# Changing a minibinder against the nickel-binding domain of NikR

Our target was the C-terminal nickel-binding domain-containing protein of the NikR transcription factor family from Candidatus Micrarchaeota. The site combined a helix, a loop and an exposed β-strand.

Target sequence: MEIISVSMDKGQLAELDRIQEKLGFGSRSKLLRATIDSMLNEYNVLESRRGHTDAVFTVTHASHGADSLSRLLNEFEDVIKTEVHQHHKSICLRVLISCGDAKRVKELFSHLKRTKGIRSVQVSVL

The starting minibinder, 63 residues long: GKEIYQVERSIPASASKEEKYRVEQEVLAEAEKNGDNWLYIRRRDGNGFVIFYAAVYEDPDDQ

Folding the sequences together gives this model.
């Protein structure tokens, strides 16, 4: 067993405790492990794909700073067949229906996860 | 919300990435000029075109 320490701001820690209690994980450590397992599952599903891959990305981000994301998505227009972009006050939702070689789809996912202003990225591999 | 504005453009899918980005930005700018609650769709239509569509709606209730 390895023991690690992490720093969190007070607001983030309060949310972690709230979720841990609401969902009944029983400890901070159990919630964190479940979160890591979820991320690993998402990563492994797409990473295991070879050849042609169909995937849907769901991205939420702040309304400001959308220009860099739009430039990124345009660079991937070869694989993004449909984009839906809904604007709600200060938050934007993007749904990306992607079809292409697995290597390109993985590149898109990697770039999305590193884009400044992204609140969440989820992928469903078809 | 009630739709108050819409715009649609199409260009060949063979158009350059630069032209696609320009058209996209023009459509988004039109949507933003007409409101702050909007839906944008960019899609390939299966006939060799890319469709750029935006619809603007009345401000929704906060909910």
């Amino acid at each position: 067993m390895e023991i690690i320490s992490v720093s969190m701001d007070k607001g983030q820690l309060a949310e972690l405790d709230r979720i841990q209690e609401k969902l009944g994980f029983g400890s901070r450590s159990k919630l964190l492990r479940a979160t890591i397992d979820s991320m690993l599952n998402e990563y492994n599903v797409l990473e295991s794909r070879r050849g042609h891959t169909d995937a849907v990305f769901t991205v939420t981000h702040a309304s400001h700073g959308a220009d860099s994301l739009s430039r990124l998505l345009n660079e991937f227009e070869d694989v993004i067949k449909t984009e839906v972009h809904q604007h709600h006050k200060s938050i934007c939702l993007r749904v990306l229906i992607s079809c292409g070689d697995a290597k390109r789809v993985k590149e898109l996912f990697s770039h999305l996860k590193r884009t400044k202003g992204i609140r969440s990225v989820q992928v469903s591999v078809l | 919300g009630k739709e108050i504005y819409q715009v649609e453009r199409s260009i060949p899918a063979s158009a350059s990435k630069e032209e696609k980005y320009r058209v996209e930005q023009e459509v988004l700018a039109e949507a933003e000029k007409n409101g702050d609650n909007w839906l944008y769709i960019r899609r390939r239509d299966g006939n060799g075109f890319v469709i750029f569509y935006a619809a603007v709606y009345e401000d929704p209730d906060d909910q």

Everything you will see, structures and outcomes alike, came from computation rather than experiment.

In the starting model, the binder's second strand paired with the target's strand from K81 to H87. The binder's first helix lay against target residues S70, R71, N74, E75 and E77. Each candidate was made from, and compared with, the best design so far, which I'll call the parent sequence.

## 1. W38A

Relative to the parent sequence, W38A was predicted to strongly disfavor complex formation with the target. On the binder's second strand, W38 had rested against target H85 and H87 and paired its backbone with H87. With alanine, the binder could not be placed reliably, so we can't say which contacts survived. The broad indole ring probably gave the histidines a surface that a methyl group could not.

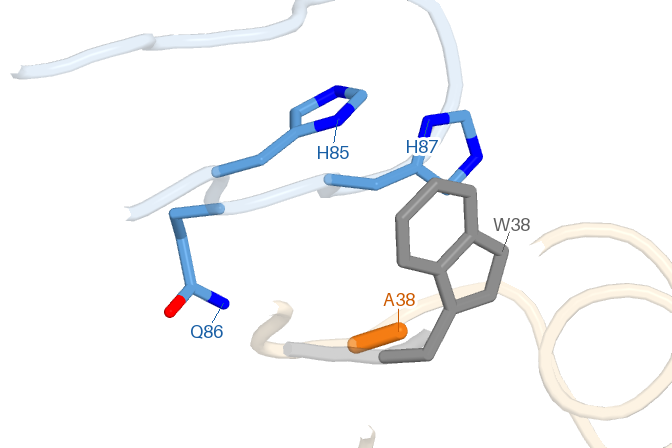
W38A beside target H85, Q86 and H87, with the old side chain gray, the new one orange and target residues blue. Here and below, any dashes link polar atoms that lie close in one sampled model; a bond that most other predictions lack is treated as absent in the text.

## 2. R42A

In the R42A variant, the binder's modelled hold on the target was weaker. Farther along the same strand, R42 had paired its backbone with target E83 while its side chain hydrogen-bonded to target N74. Alanine kept only the pairing, suggesting that the long polar reach to the target's helix mattered.

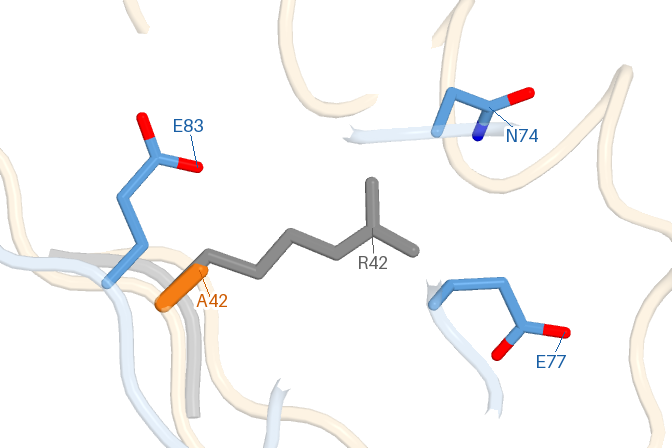
R42A with target N74, E77 and E83.

## 3. N37P

The bottom line on N37P was essentially unaffected predicted binding. N37, early in the binder's second strand, had only grazed target H87 and H88, whereas proline settled against H88. Binder D36 gave up its backbone hydrogen bond to H87, but touched H88 and bonded to the backbone of target K89. These exchanges may have cancelled out, and the parent sequence stayed.

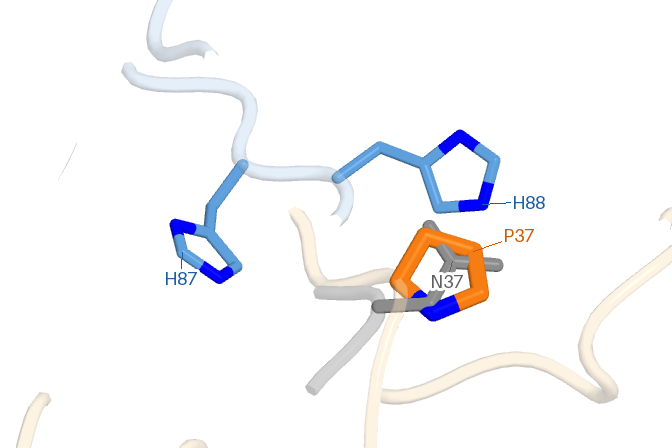
N37P with target H87 and H88.

## 4. Y21F

Compared with the parent sequence, Y21F seemed to leave predicted complex formation unaffected. On the binder's first helix, both rings lay against target S70, R71 and N74, so the hydroxyl apparently added little. We kept tyrosine.

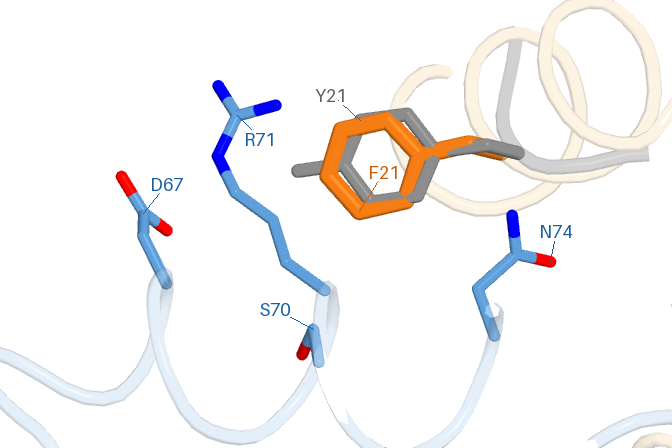
Y21F with target D67, S70, R71 and N74.

## 5. L39G

With L39G, the binder's computed grip was much weaker. L39, within the pairing strand, had leaned on target Q86; glycine only brushed H85 and Q86. Binder D36 gained contact with target K89, and binder W38 a backbone hydrogen bond to Q86, without making up the difference. Glycine removes packing surface and makes a strand more flexible, and either could have contributed.

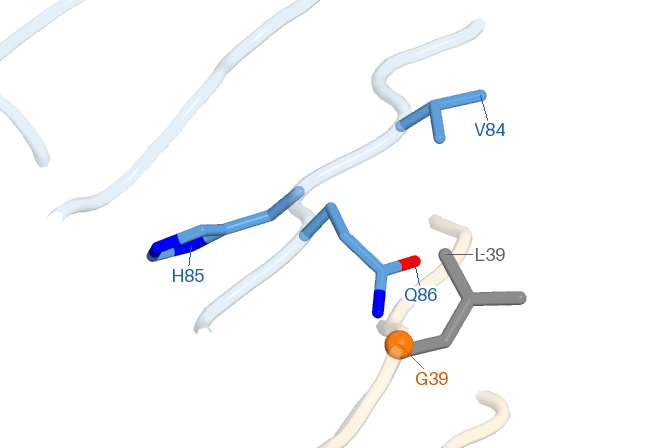
L39G with target V84, H85 and Q86.

## 6. E24G

For E24G, the verdict was improved predicted binding. On the binder's first helix, E24 had placed its negative charge close to that of target E83. Glycine made no lasting contact with the target, so the gain most likely came from relieving repulsion. This candidate became the parent sequence.

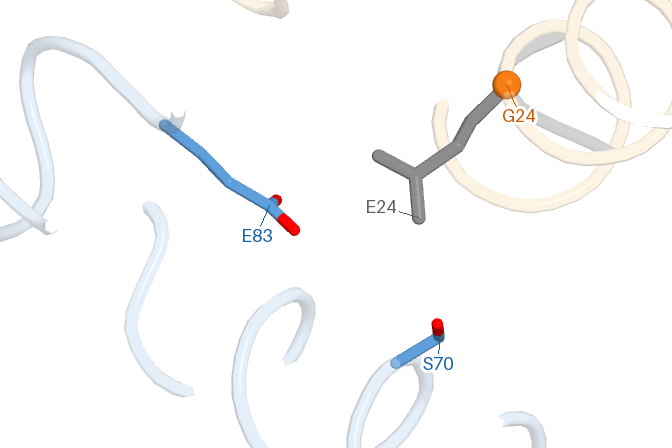
E24G with target S70 and E83.

## 7. Y21F

Relative to this new parent sequence, Y21F again appeared to leave computed complex formation about the same. This time binder Y21 had also hydrogen-bonded to target D67. Phenylalanine lost that bond but still covered target S70, R71 and N74, which points to the ring as the useful part. Tyrosine stayed.

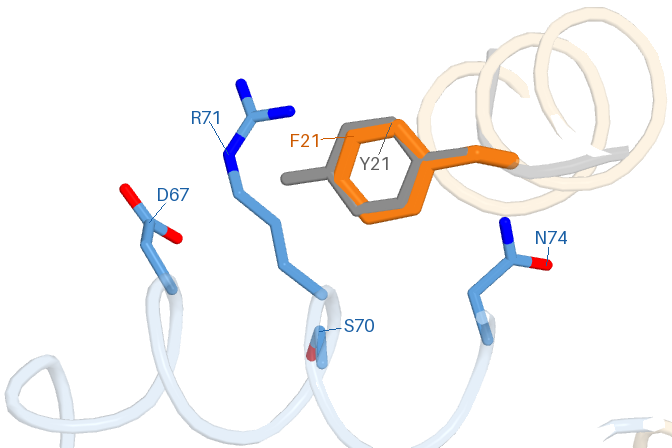
Y21F in the E24G background, with target D67, S70, R71 and N74.

## 8. K20Y

In the K20Y variant, the predicted hold on the target was far weaker. K20, on the binder's first helix, had lain against target E77 and formed a salt bridge with it. Tyrosine kept the touch but had no charge to offer.

The effects also spread. Binder K17 lost its salt bridge and hydrogen bond to target E75, and binder R42 exchanged its bond to target N74 for a salt bridge with E83. Binder N37 gained a hydrogen bond to target H88. The cost may therefore reflect a disturbed polar network as well as the missing charge.

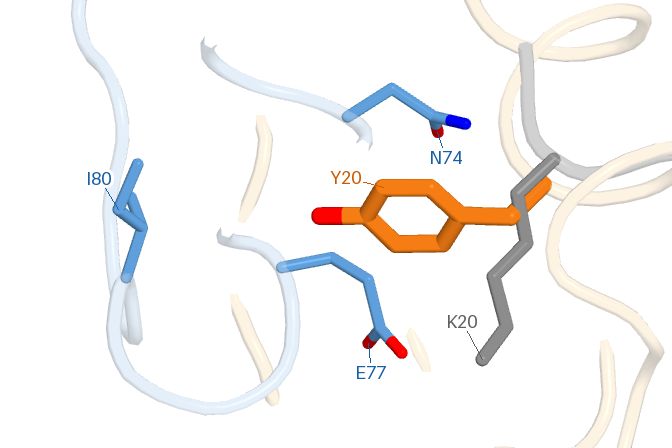
K20Y with target N74, E77 and I80.

## 9. Y21R

The bottom line on Y21R was much poorer predicted binding. Arginine formed a salt bridge with target D67, and binder R42 gained one with target E77. But the new side chain gave up the ring's contacts with target S70 and N74, and lay against the likewise positive R71. Since phenylalanine was tolerated, lost aromatic packing and charge repulsion are the likely causes.

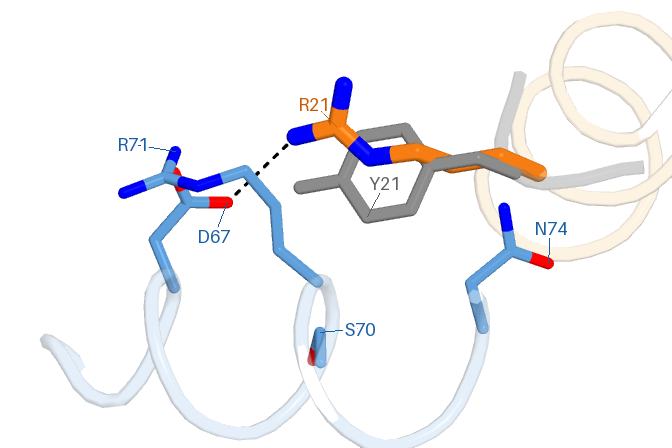
Y21R with target D67, S70, R71 and N74.

## 10. I41Y

Against the parent sequence, I41Y was predicted to disfavor complex formation. At this position in the binder's pairing strand, isoleucine and tyrosine both met target V84, and binder L39 now touched it too. The contacts don't explain the decline, though a compact, β-branched residue may suit the strand better than a large ring.

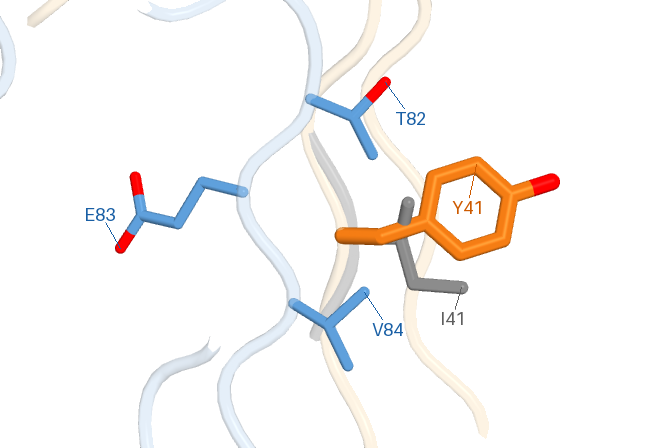
I41Y with target T82, E83 and V84.

## 11. L28Y

In the L28Y variant, the binder's modelled hold was stronger. L28, on the binder's first helix, had made no consistent contact with the target. Tyrosine reached across, rested against target H85 and hydrogen-bonded to both E83 and H85. An uncharged ring with a polar tip plausibly suited this patch, offering a bond to E83 without repelling it.

Elsewhere, binder N37 gained a hydrogen bond to target H88, while binder I41 eased away from V84. We carried L28Y forward with E24G as the new parent sequence.

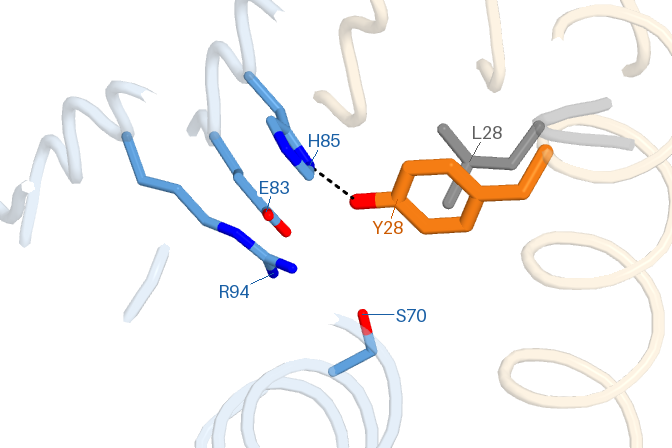
L28Y with target S70, E83, H85 and R94.

## 12. R42F

For R42F, the result was poorer predicted binding. Phenylalanine kept the backbone pairing with target E83 and touched target I80 but, like alanine, could not bond to N74. Binder K17 switched its salt bridge from target E75 to D78, and binder R44 gained contacts with E77 and K81. Meanwhile, binder Y28 and N37 lost their bonds to target E83 and H88, respectively. Hydrophobic bulk apparently could not replace arginine's polar tip.

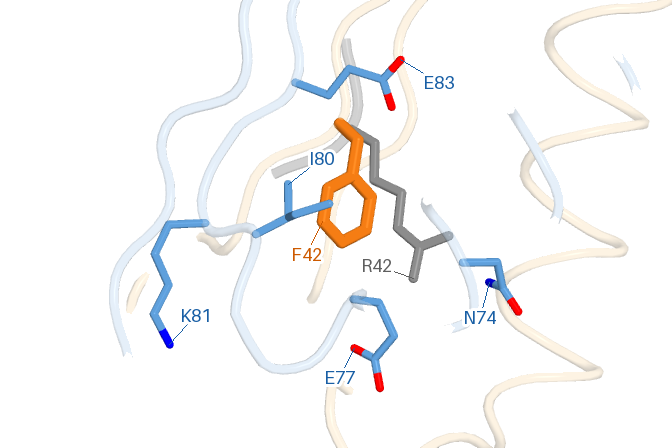
R42F with target N74, E77, I80, K81 and E83.

## 13. K17V

Relative to the parent sequence, K17V seemed to disfavor complex formation in the models. From the binder's first helix, K17 had formed a salt bridge with target E75, hydrogen-bonded to its backbone and lain along E77. Valine kept only the backbone hydrogen bond to target N74, and binder K20 also lost its packing against E77. This acidic patch probably called for a long, positive side chain.

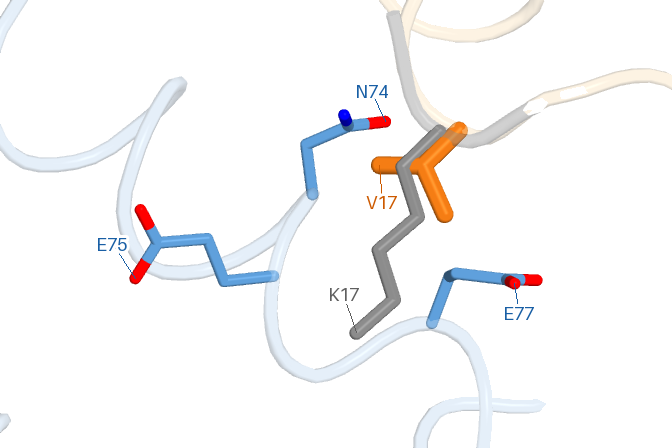
K17V with target N74, E75 and E77.

## 14. K20R

With K20R, the binder's computed hold was much weaker. Arginine preserved both the salt bridge and the packing with target E77, so those contacts don't account for it. However, binder K17 lost its packing on E77 and its bond to the backbone of target E75, and binder R42 lost its bond to target N74. The same hydrogen bonds had vanished with K20Y. I would infer that bulkier groups here unsettle their neighbors, even when the charge is kept.

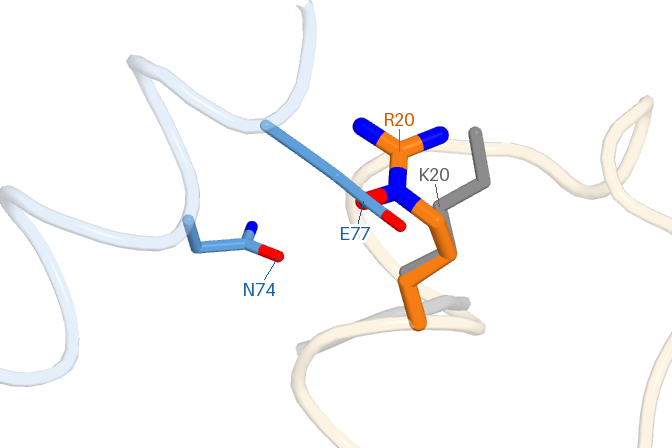
K20R with target N74 and E77.

## 15. D59Q

The bottom line on D59Q was little difference in predicted binding. In the binder's terminal loop, aspartate and glutamine alike only skimmed target H88 and K89, probably too loosely for the charge to matter. The parent sequence stayed.

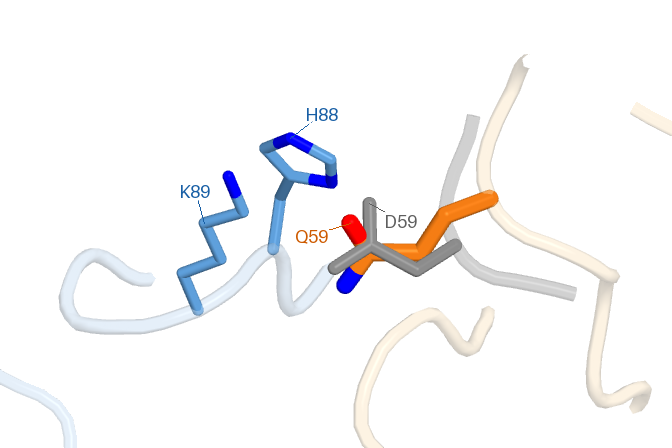
D59Q with target H88 and K89.

## 16. R42A

On the parent sequence carrying E24G/L28Y, R42A was predicted to strongly disfavor complex formation. Once more, the backbone pairing with target E83 survived and the bond to target N74 did not. Binder N37 also lost its bond to target H88, while binder I41 regained contact with V84 and binder R44 bonded to the backbone of E77. Every replacement for R42 had now lost the N74 link and fared worse, supporting a role for that bond.

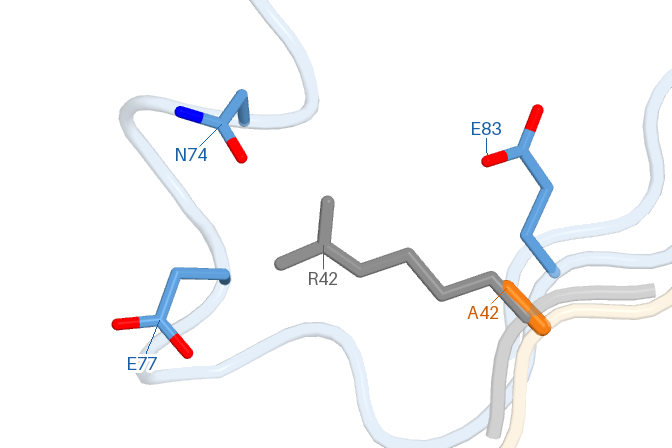
R42A in the E24G/L28Y background, with target N74, E77 and E83.

## 17. I41F

In the I41F variant, the predicted hold on the target was weaker. In this parent sequence, binder I41 had only grazed target T82, E83 and V84, whereas phenylalanine sat against V84. Binder D36 gained contact with target K89, and binder N37 lost its bond to H88. As with tyrosine, touching V84 brought no net benefit, perhaps because a ring fits this strand position poorly.

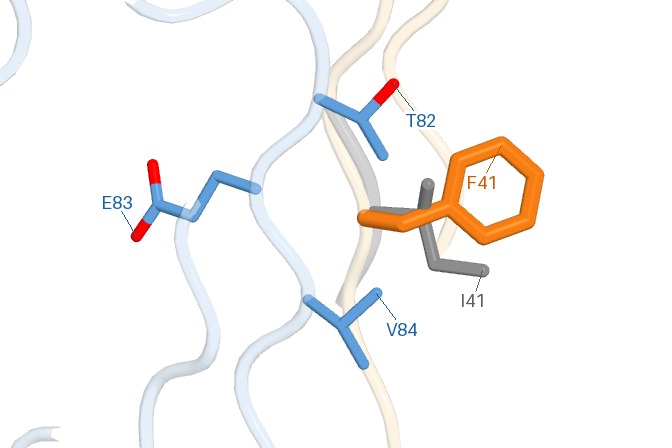
I41F with target T82, E83 and V84.

## What the target favored

The best design overall was E24G/L28Y, predicted to bind far better than the start, with a confidently modelled interface.

Final sequence: GKEIYQVERSIPASASKEEKYRVGQEVYAEAEKNGDNWLYIRRRDGNGFVIFYAAVYEDPDDQ

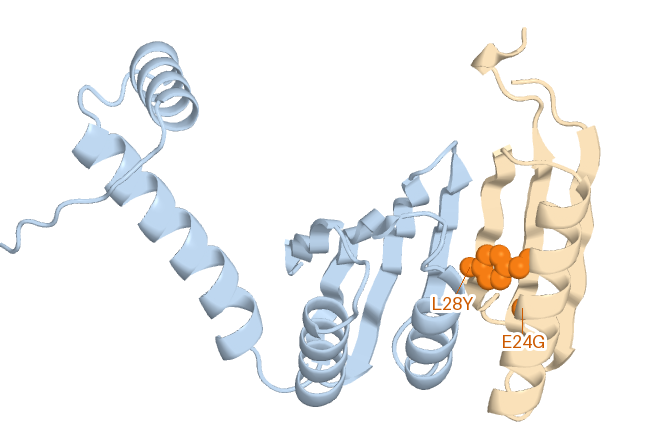
The whole final complex, with the target pale blue, the binder pale orange and the side chains that differ from the start as orange spheres.

So what should you take away? The predictions favored a binder strand paired with target K81, E83, H85 and H87. Along it, they favored a broad ring at binder position 38 against the histidines, leucine over glycine at 39 against target Q86, and arginine at 42 reaching target N74.

On the binder's helix, they favored lysines at 17 and 20 for target E75 and E77, and tyrosine or phenylalanine at 21 across target S70, R71 and N74. Tyrosine at 28 supplied both packing and hydrogen bonds at target E83 and H85. Binder positions 37 and 59, at the edge of the site, tolerated the changes tried.

The models argued against an acid at binder position 24 near target E83, a positive charge at 21 beside target R71, and aromatic rings at 41. They also disfavored bulkier replacements for binder K20, even one that kept its charge.